# Minibinder against a DUF3368 domain: design notebook

Target: DUF3368 domain-containing protein, from unclassified Anaerolineae

Target sequence: MIVVSNAGPLIALGKLGQLGLLLRLYDRILIPREVYHEVVVNGLRLGAPDAHAVDFLVRQGSIQVVDVTLPTPLPDWALPIDAGEVEVIVLGQHRKADWVLIDNAHARRAAHQAGLSPKGTVGVLLAAFRQDYLSVRELELLIETIKGRPELWISERLCNQALAQARREA

Starting binder sequence: MSVKEVLKMMDLIDLFQWIEDHKGIVAELREKLRSGEGLSEEERERIKKEIKQLYKEIAEIKEAYKARDEEDERERQ

Predicted complex (target, then binder):
């Protein structure tokens, strides 16, 4: 499986200490140069510990940074989203990504309009649970951590739905 | 593969997120209409058309969610 990640899921998984789940779930993890700048370059300048974790995986070769050439003119789906999000979707199209990892609702809508399959951080955690990389208790603890951290911008409704689905399957 | 076939193959949590995203975007657009400040009649009509399209898509995704949920329930038995 090939995935292209936006900044949000990398930051969230980094703050949860769960970046390793990406390496277990997916064969190739790609990020556009713009996402590398947002997560690592800006994050290190701001002292974010998750920036160090992501940069380590990039330097190790576990996450690949890709320079993206944008189409001219930009497609209509690109108008409401930022440059990093546009690069994620363009890269996902070019590399035929199985998933694009996105936590922003407008960017997920743009990904769908571009013919891609977006997945958020909670979707990654639930995928890891279904592969037995997380126990139901580990998933519950991670979800409780997300609910207590509003800066992650992940809705309580989504969290509760993921728990309900996991408990039904346990 | 058709859009309908892709929707049937998606995970339930991803379909749920898609529905919730659309509902959130509708709420944002409704707030723009309610505040009304600086909107031309053409902008208002464009927003109303987008809301209608989002509701149509919500109905389609909800249908896919129901079909997928019923399939998953049968597979667990």
């Amino acid at each position: 499986m090939i995935v292209v990640s936006n900044a949000g899921p990398l930051i969230a998984l980094g703050k949860l200490g769960q970046l390793g789940l990406l390496l277990r779930l997916y064969d190739r993890i790609l990020i556009p140069r713009e996402v590398y700048h947002e997560v690592v370059v800006n994050g290190l300048r701001l002292g974010a510990p998750d920036a160090h974790a992501v940069d380590f995986l990039v330097r190790q070769g576990s996450i690949q940074v890709v320079d993206v050439t944008l189409p001219t003119p930009l497609p209509d789906w690109a108008l409401p989203i930022d440059a990093g999000e546009v690069e994620v979707i363009v890269l996902g199209q070019h590399r035929k990504a199985d998933w694009v990892l996105i936590d922003n609702a407008h960017a997920r809508r743009a990904a769908h309009q571009a013919g891609l399959s977006p997945k958020g951080t909670v979707g990654v955690l639930l995928a890891a649970f279904r592969q037995d990389y997380l126990s139901v208790r580990e998933l519950e603890l991670l979800i409780e951590t997300i609910k207590g951290r509003p800066e992650l911008w992940i809705s309580e409704r989504l969290c509760n739905q993921a728990l309900a689905q996991a408990r039904r399957e346990a | 593969m058709s859009v309908k076939e892709v929707l049937k193959m998606m995970d339930l949590i991803d379909l749920f997120q898609w529905i919730e995203d659309h509902k959130g975007i509708v709420a944002e657009l409704r707030e723009k209409l309610r505040s009304g400040e600086g909107l031309s009649e053409e902008e208002r009509e464009r927003i109303k058309k987008e809301i209608k399209q989002l509701y149509k898509e919500i109905a389609e995704i909800k249908e896919a969610y129901k079909a997928r949920d019923e399939e998953d329930e049968r597979e667990r038995q």

Every structure and every outcome below was computed from predicted complexes and judged at the interface; nothing was measured.

## 1. Mutant E50→Q + L54→R + D69→E

Predicted engagement of the target by the E50→Q + L54→R + D69→E mutant waned relative to the starting design, so none of the changes was kept. All three positions lie on the binder's helix 3. E50 had formed a salt bridge with target R109, and L54 had packed against the same arginine. Q50 made no lasting contact, while R54 brought a second positive charge close to R109. E69 kept D69's salt bridge with target R168. The likely problem was around R109, where an attractive charge was lost and a repulsive one added.

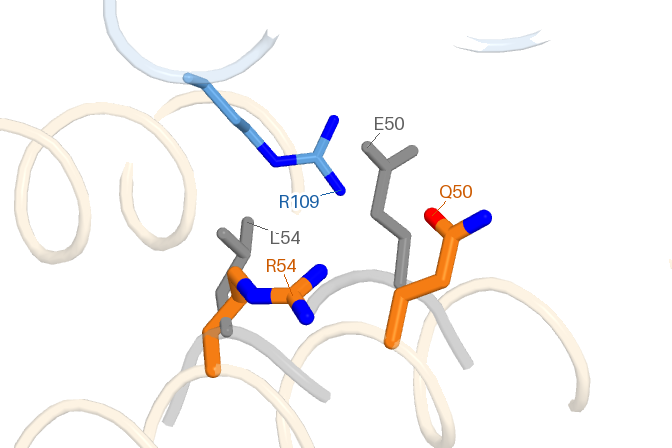
Close-up of L54→R and E50→Q beside target R109, with the old side chains in gray, the new ones in orange and the target in blue. Here and below, any dashes link polar atoms that lie close in one sampled model; only those that persist from model to model count as bonds in the text.

## 2. Mutant F16→Q + I25→L

Versus the best design so far, still the starting one, the F16→Q + I25→L mutant was predicted to be the weaker binder, and it was set aside. Both residues sit on helix 2. F16 had packed on target R157, L158 and Q161; Q16 still touched L158 and Q161 but lost R157. L25 kept I25's packing on target R109 but not on H106. Nearby, binder I13 lost its contact with Q165. Glutamine is polar and has no ring, which probably made it a poorer partner for L158, though the change at 25 may have contributed.

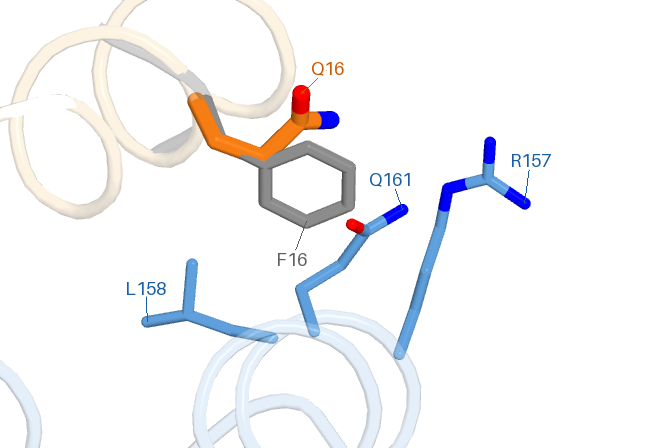
Close-up of F16→Q with target residues R157, L158 and Q161.

## 3. Mutant F16→Y + Q17→H

With the F16→Y + Q17→H mutant, the binder was predicted to hold the target about as tightly as before. With no clear gain, the best design so far stayed as it was. Y16 on helix 2 packed on target L158 and Q161, as F16 had, though without the contact to R157. Next to it, H17 kept Q17's packing on target R108 and L158. Tyrosine retains an aromatic ring, which may be why this exchange was tolerated.

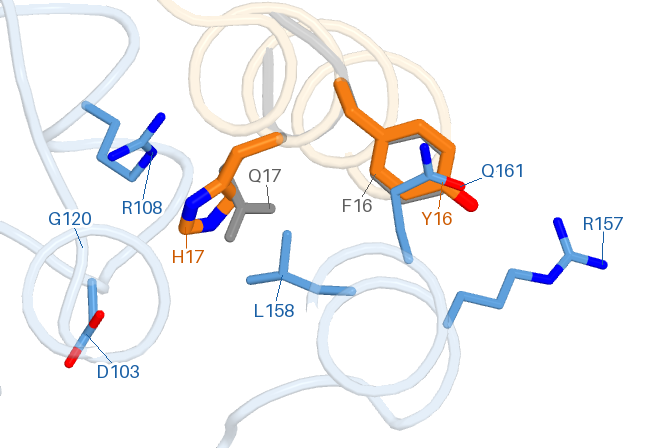
Close-up of F16→Y and Q17→H with target residues D103, R108, G120, R157, L158 and Q161.

## 4. Mutant D11→E + I13→N + D21→W

The model suggested that D11→E + I13→N + D21→W left affinity for the target far lower than before, and the mutant was dropped. In the best design so far, D11, in the loop before helix 2, paired with target K119. I13, on helix 2, was buried against L126, L158, Q161, A162 and Q165, and D21, further along that helix, formed a salt bridge with R108 and packed on A105. The mutant could not be placed on the target with any confidence, so its new contacts cannot be read. Putting polar asparagine where I13 met a largely greasy pocket is a plausible contributor, but the three changes were not separated.

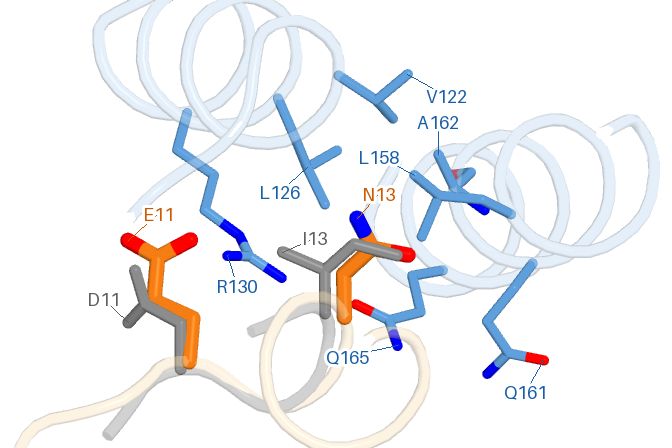
Close-up of I13→N and D11→E, laid onto the earlier design's pose, with target residues V122, L126, R130, L158, Q161, A162 and Q165.

## 5. Mutant D21→N + E50→Q

In the D21→N + E50→Q mutant, the binder's predicted hold on the target was weaker, and the best design so far was retained. D21 on helix 2 had packed on target A105 and paired with R108; N21 kept only the packing. On helix 3, E50's salt bridge with target R109 disappeared, and Q50 found no steady partner. Some new packing by binder V6 and I25 did not compensate. Both changes replaced an acid with a neutral amide, so the loss of charge opposite two arginines probably explains the decline.

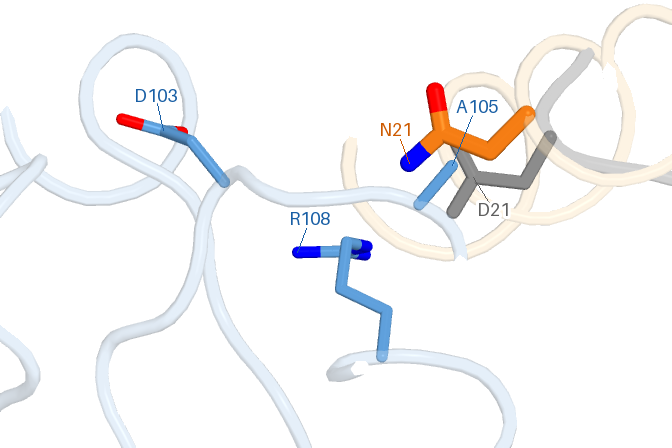
Close-up of D21→N with target residues D103, A105 and R108.

## 6. Mutant M1→K + E50→D

Predicted engagement of the target by the M1→K + E50→D mutant intensified, and both changes were carried forward into a new best design. M1, at the start of the chain, had made no steady contact. K1 came lightly against target A97, D98, G115 and S117. On helix 3, D50 preserved the salt bridge that E50 had made with target R109. A positive lysine near acidic D98 may have helped, but the contacts are slight and the two changes were not tested apart.

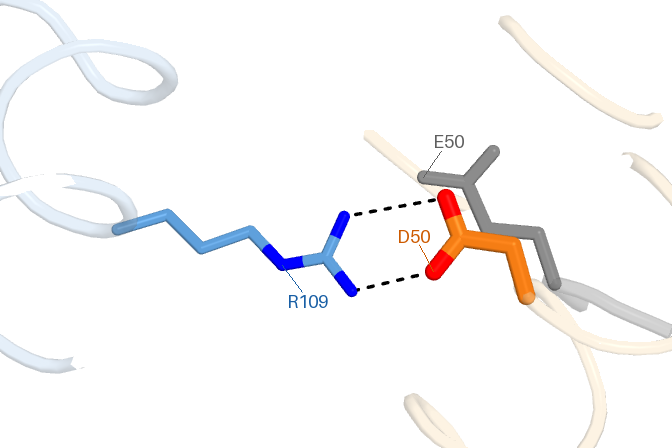
Close-up of E50→D beside target R109.

## 7. Mutant L12→M + D21→N + D72→E

Versus the best design so far, now carrying K1 and D50, the L12→M + D21→N + D72→E mutant was predicted to be the weaker binder. It was not adopted. On helix 2, M12 touched target Q165 as lightly as L12 had. N21 still packed on A105 and formed a hydrogen bond with R108, in place of D21's salt bridge. On helix 3, E72 came close to target E169, where D72 had had no steady contact. Losing one charge pair and gaining a repulsive neighbor could both have hurt; their shares are unknown.

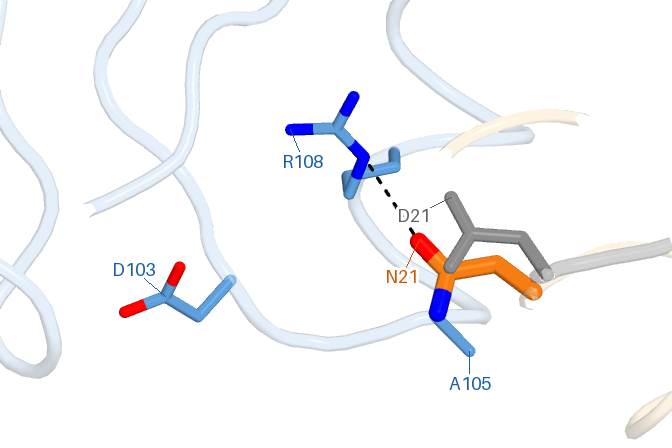
Close-up of D21→N with target residues D103, A105 and R108.

## 8. Mutant L12→A + E28→L

With the L12→A + E28→L mutant, the binder was predicted to hold the target far more loosely, so the best design so far was unchanged. Both positions are on helix 2. A12 kept L12's faint contact with target Q165. E28 had formed a hydrogen bond with target H106, whereas L28 touched nothing steadily. Around it, binder I25 lost H106, and D50 and L54 both lost R109. Leucine's side chain cannot hydrogen-bond to H106, which probably contributed to the wider loosening.

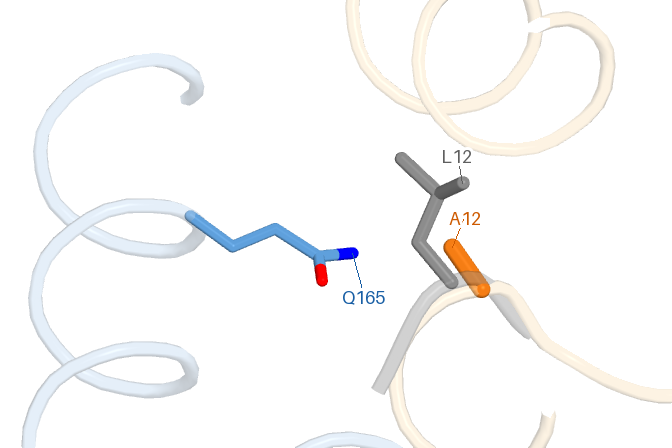
Close-up of L12→A beside target Q165.

## 9. Mutant L12→D + F16→E + E20→I

The model suggested that L12→D + F16→E + E20→I left affinity for the target lower than before; none of these helix 2 changes was kept. D12 still only grazed target Q165. F16 had packed on R157, L158 and Q161, while E16 kept only Q161, adding a hydrogen bond to it. E20's salt bridge with target R157 gave way to packing by I20 on R157 and L158. Elsewhere, binder D69 lost its salt bridge with R168. A charged side chain in place of F16's ring was probably a poor match for greasy L158, though the lost charge pair at 20 may matter too.

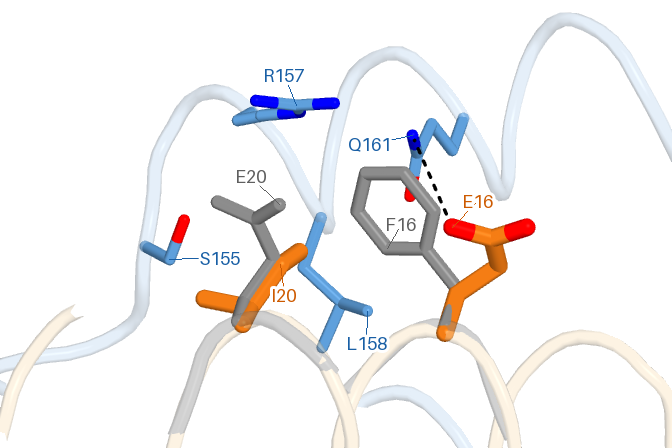
Close-up of F16→E and E20→I with target residues S155, R157, L158 and Q161.

## 10. Mutant L12→E + F16→D

In the L12→E + F16→D mutant, the binder's predicted hold on the target was far weaker, and the best design so far stood. E12 on helix 2 reached target R168 and formed a salt bridge, where L12 had only brushed Q165. One turn on, D16 packed on Q161 alone, giving up F16's contacts with R157 and L158. Binder D11 also lost its salt bridge with K119, and I13 its contact with Q165. The new charge pair evidently did not make up for the rest; losing the aromatic ring at 16 is a likely part of the cost.

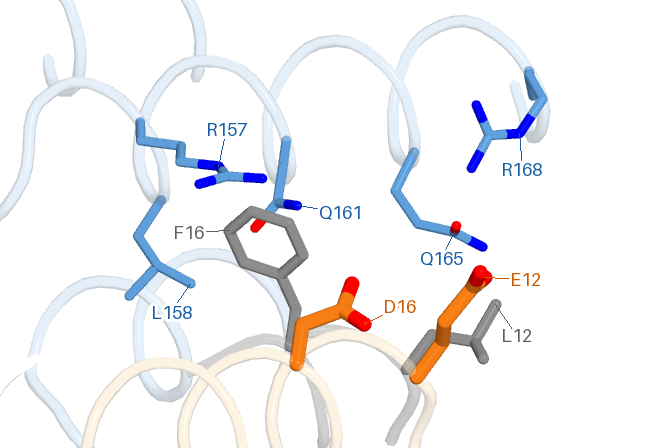
Close-up of F16→D and L12→E with target residues R157, L158, Q161, Q165 and R168.

## 11. Mutant D14→Y + Q17→H + D21→K

Predicted engagement of the target by the D14→Y + Q17→H + D21→K mutant waned severely, and the changes were discarded. All three residues lie on helix 2. In the best design so far, D14 packed on and paired with target K119, Q17 packed on R108 and L158, and D21 paired with R108. The mutant gave no trustworthy placement on the target, so no new contacts can be described. Two acids facing positive residues were lost, one of them to a lysine that would face R108, and that reversal of charge probably hurt.

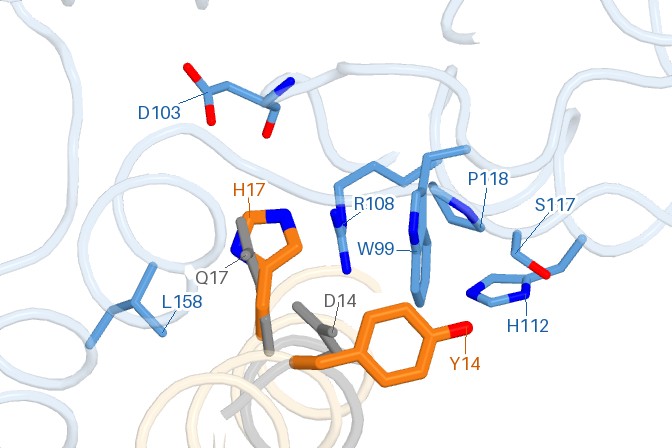
Close-up of D14→Y and Q17→H, laid onto the earlier design's pose, with target residues W99, D103, R108, H112, S117, P118 and L158.

## 12. Mutant M9→W + F16→G

Versus the best design so far, the M9→W + F16→G mutant was predicted to be the weaker binder, so neither change went forward. On helix 1, W9 met target W99 as lightly as M9 had, despite its larger ring. On helix 2, G16 was left with only faint contact to L158 and Q161, and F16's packing on R157 was gone. Binder E20 exchanged its salt bridge with R157 for a hydrogen bond to S155, and D11 lost K119. Glycine has no side chain to fill the space left by F16, a probable source of the loss.

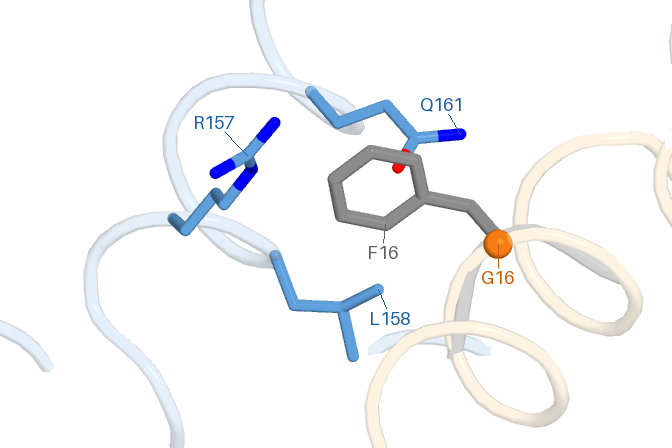
Close-up of F16→G with target residues R157, L158 and Q161.

## 13. Mutant I25→L + E28→D

With the I25→L + E28→D mutant, the binder was predicted to hold the target more loosely, and the best design so far was kept. L25 on helix 2 packed on target H106 and R109, just as I25 had. One turn further along, E28's hydrogen bond to H106 was lost, and D28 made no steady contact. Aspartate carries the same charge on a shorter side chain, so it may simply not have reached H106.

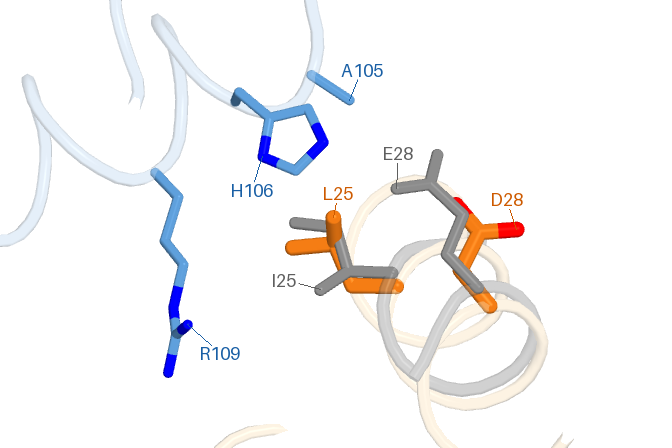
Close-up of I25→L and E28→D with target residues A105, H106 and R109.

## 14. Mutant V6→A + D11→T

The model suggested that V6→A + D11→T left affinity for the target about where it was, and the best design so far was not replaced. On helix 1, V6 had lightly touched target S117; A6 made no steady contact. In the loop, D11's salt bridge with target K119 was reduced to slight contact by T11 with K119 and R130. Binder K1 gained a hydrogen bond to S117 and D14 packed on W99, which may have offset the lost charge pair.

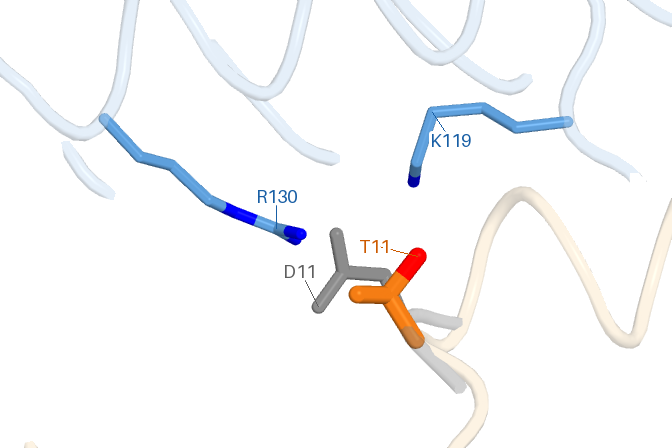
Close-up of D11→T with target residues K119 and R130.

## 15. Mutant D50→A + E73→D

In the D50→A + E73→D mutant, the binder's predicted hold on the target was weaker, and neither helix 3 change was adopted. D50 had formed a salt bridge with target R109, while A50 had no steady contact. D73 lightly touched target R168, where E73 had touched nothing. Binder E57 picked up a salt bridge with R109, apparently without fully compensating. Alanine has no charge to offer R109, the likeliest reason for the decline.

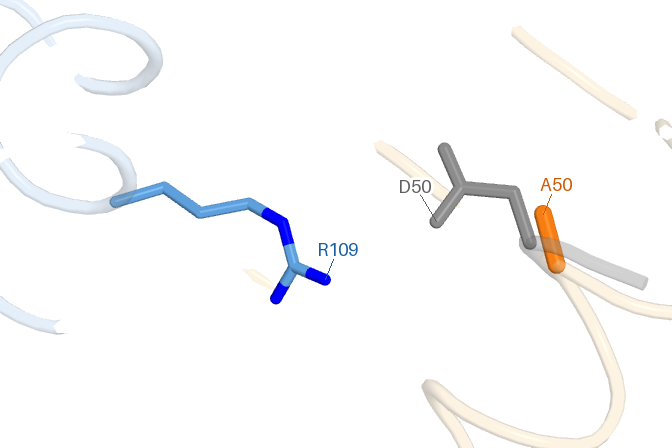
Close-up of D50→A beside target R109.

## 16. Mutant E28→Q + L54→F

Predicted engagement of the target by the E28→Q + L54→F mutant waned, leaving the best design so far in place. On helix 2, E28's hydrogen bond to target H106 was lost, and Q28 made no steady contact. On helix 3, F54 still packed on R109, as L54 had, but neighboring D50 lost its salt bridge with that arginine. The bulkier ring at 54 may have disturbed the pairing, though the change at 28 could also be responsible.

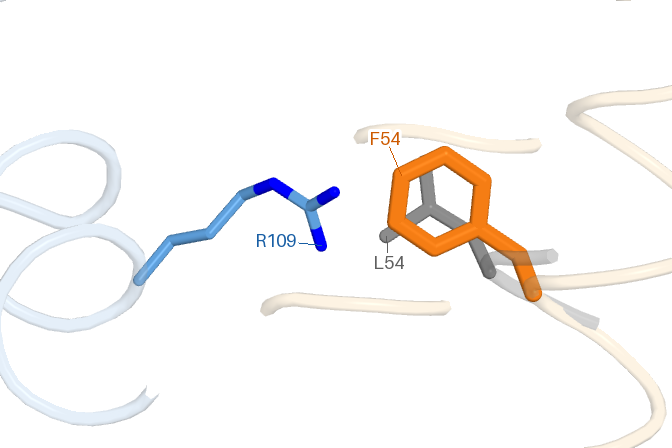
Close-up of L54→F beside target R109.

## 17. Mutant W18→S + H22→F + I25→L

Versus the best design so far, the W18→S + H22→F + I25→L mutant was predicted to be the stronger binder, and all three helix 2 changes were carried forward. W18 had packed on target H112; S18 kept that contact and added hydrogen bonds to R108 and H112. H22 had barely met R109, whereas F22 packed on both R109 and H112. L25 held I25's contacts with H106 and R109 and added A105. A small polar residue at 18 beside a larger hydrophobic one at 22 may suit this surface, but no single change can be credited.

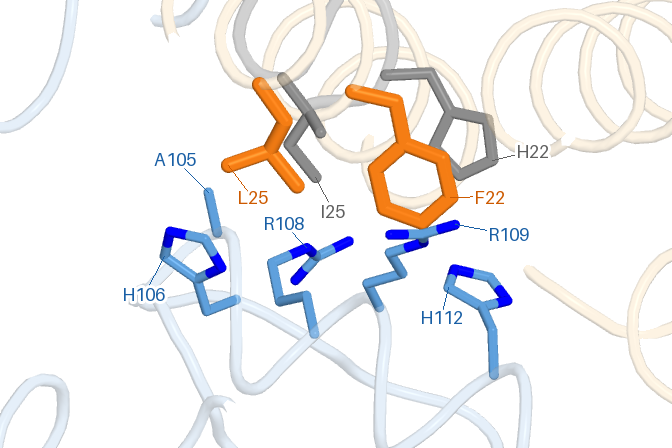
Close-up of I25→L and H22→F with target residues A105, H106, R108, R109 and H112.

## 18. Mutant M9→G + L12→A + R30→E

With the M9→G + L12→A + R30→E mutant, the binder was predicted to hold the target about as before, so the best design so far remained the one from mutant 17. G9 on helix 1 and A12 on helix 2 kept the faint contacts of M9 and L12 with target W99 and Q165. Neither R30 nor E30, near the end of helix 2, made steady contact. These side chains probably contributed little to binding in the first place.

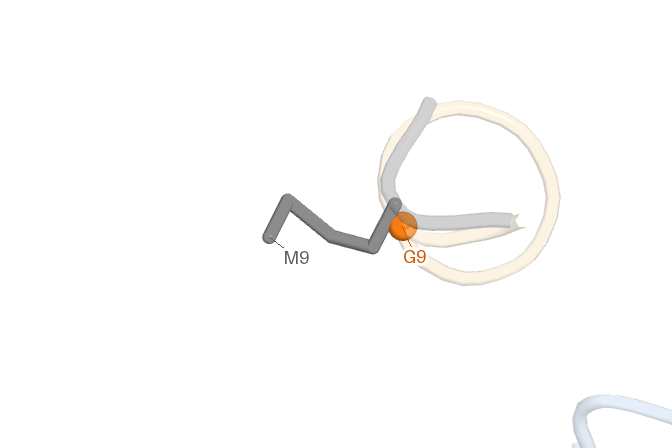
Close-up of M9→G, with no target residue near enough to be drawn.

## Final design and what this target wants

The overall best was the design from mutant 17, carrying M1→K, W18→S, H22→F, I25→L and E50→D. It was predicted to bind far more strongly than the starting design.

Final binder sequence: KSVKEVLKMMDLIDLFQSIEDFKGLVAELREKLRSGEGLSEEERERIKKDIKQLYKEIAEIKEAYKARDEEDERERQ

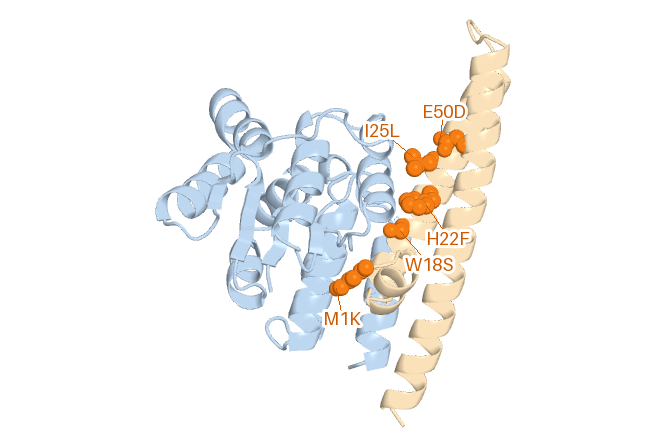
The whole final complex, with the target in pale blue, the binder in pale orange, and the side chains that differ from the start as orange spheres.

The predictions favor a binder whose helix 2 carries most of the interface, with helix 3 supporting it around target R109. The target's face is rich in positive charge, so well-placed acids matter. In the final model, D14 pairs with K119, E20 with R157, D21 with R108, and D50 and E57 with R109. At 50, either acid was compatible with good predicted binding, while Q and A appeared only in weaker mutants. Asparagine at 21 also appeared only in weaker ones. D11 seems less critical, since threonine was tolerated there alongside V6→A.

Between the charges, the target wants hydrophobic side chains. I13 fills the pocket around L126, L158 and A162, and is best left greasy, although its only replacement was tested with other changes. Position 16 favors an aromatic ring: tyrosine held steady, while Q, E, D and G all belonged to weaker mutants. L54 is best kept, as neither arginine nor phenylalanine came with a gain.

E28 deserves protection. Leucine, aspartate and glutamine each lost its hydrogen bond to H106, and every mutant carrying one was predicted weaker, though never with that change alone. S18, F22 and L25 are favored as a set; leucine at 25 had also appeared in two weaker mutants, so its own value is unsettled. K1 is a reasonable but unproven addition.

Above all, the predictions advise against placing positive charge beside R108 or R109, or giving up established contacts for a new salt bridge at the edge. Positions 9 and 12 look more forgiving, and are better suited to adjusting other properties than to seeking affinity.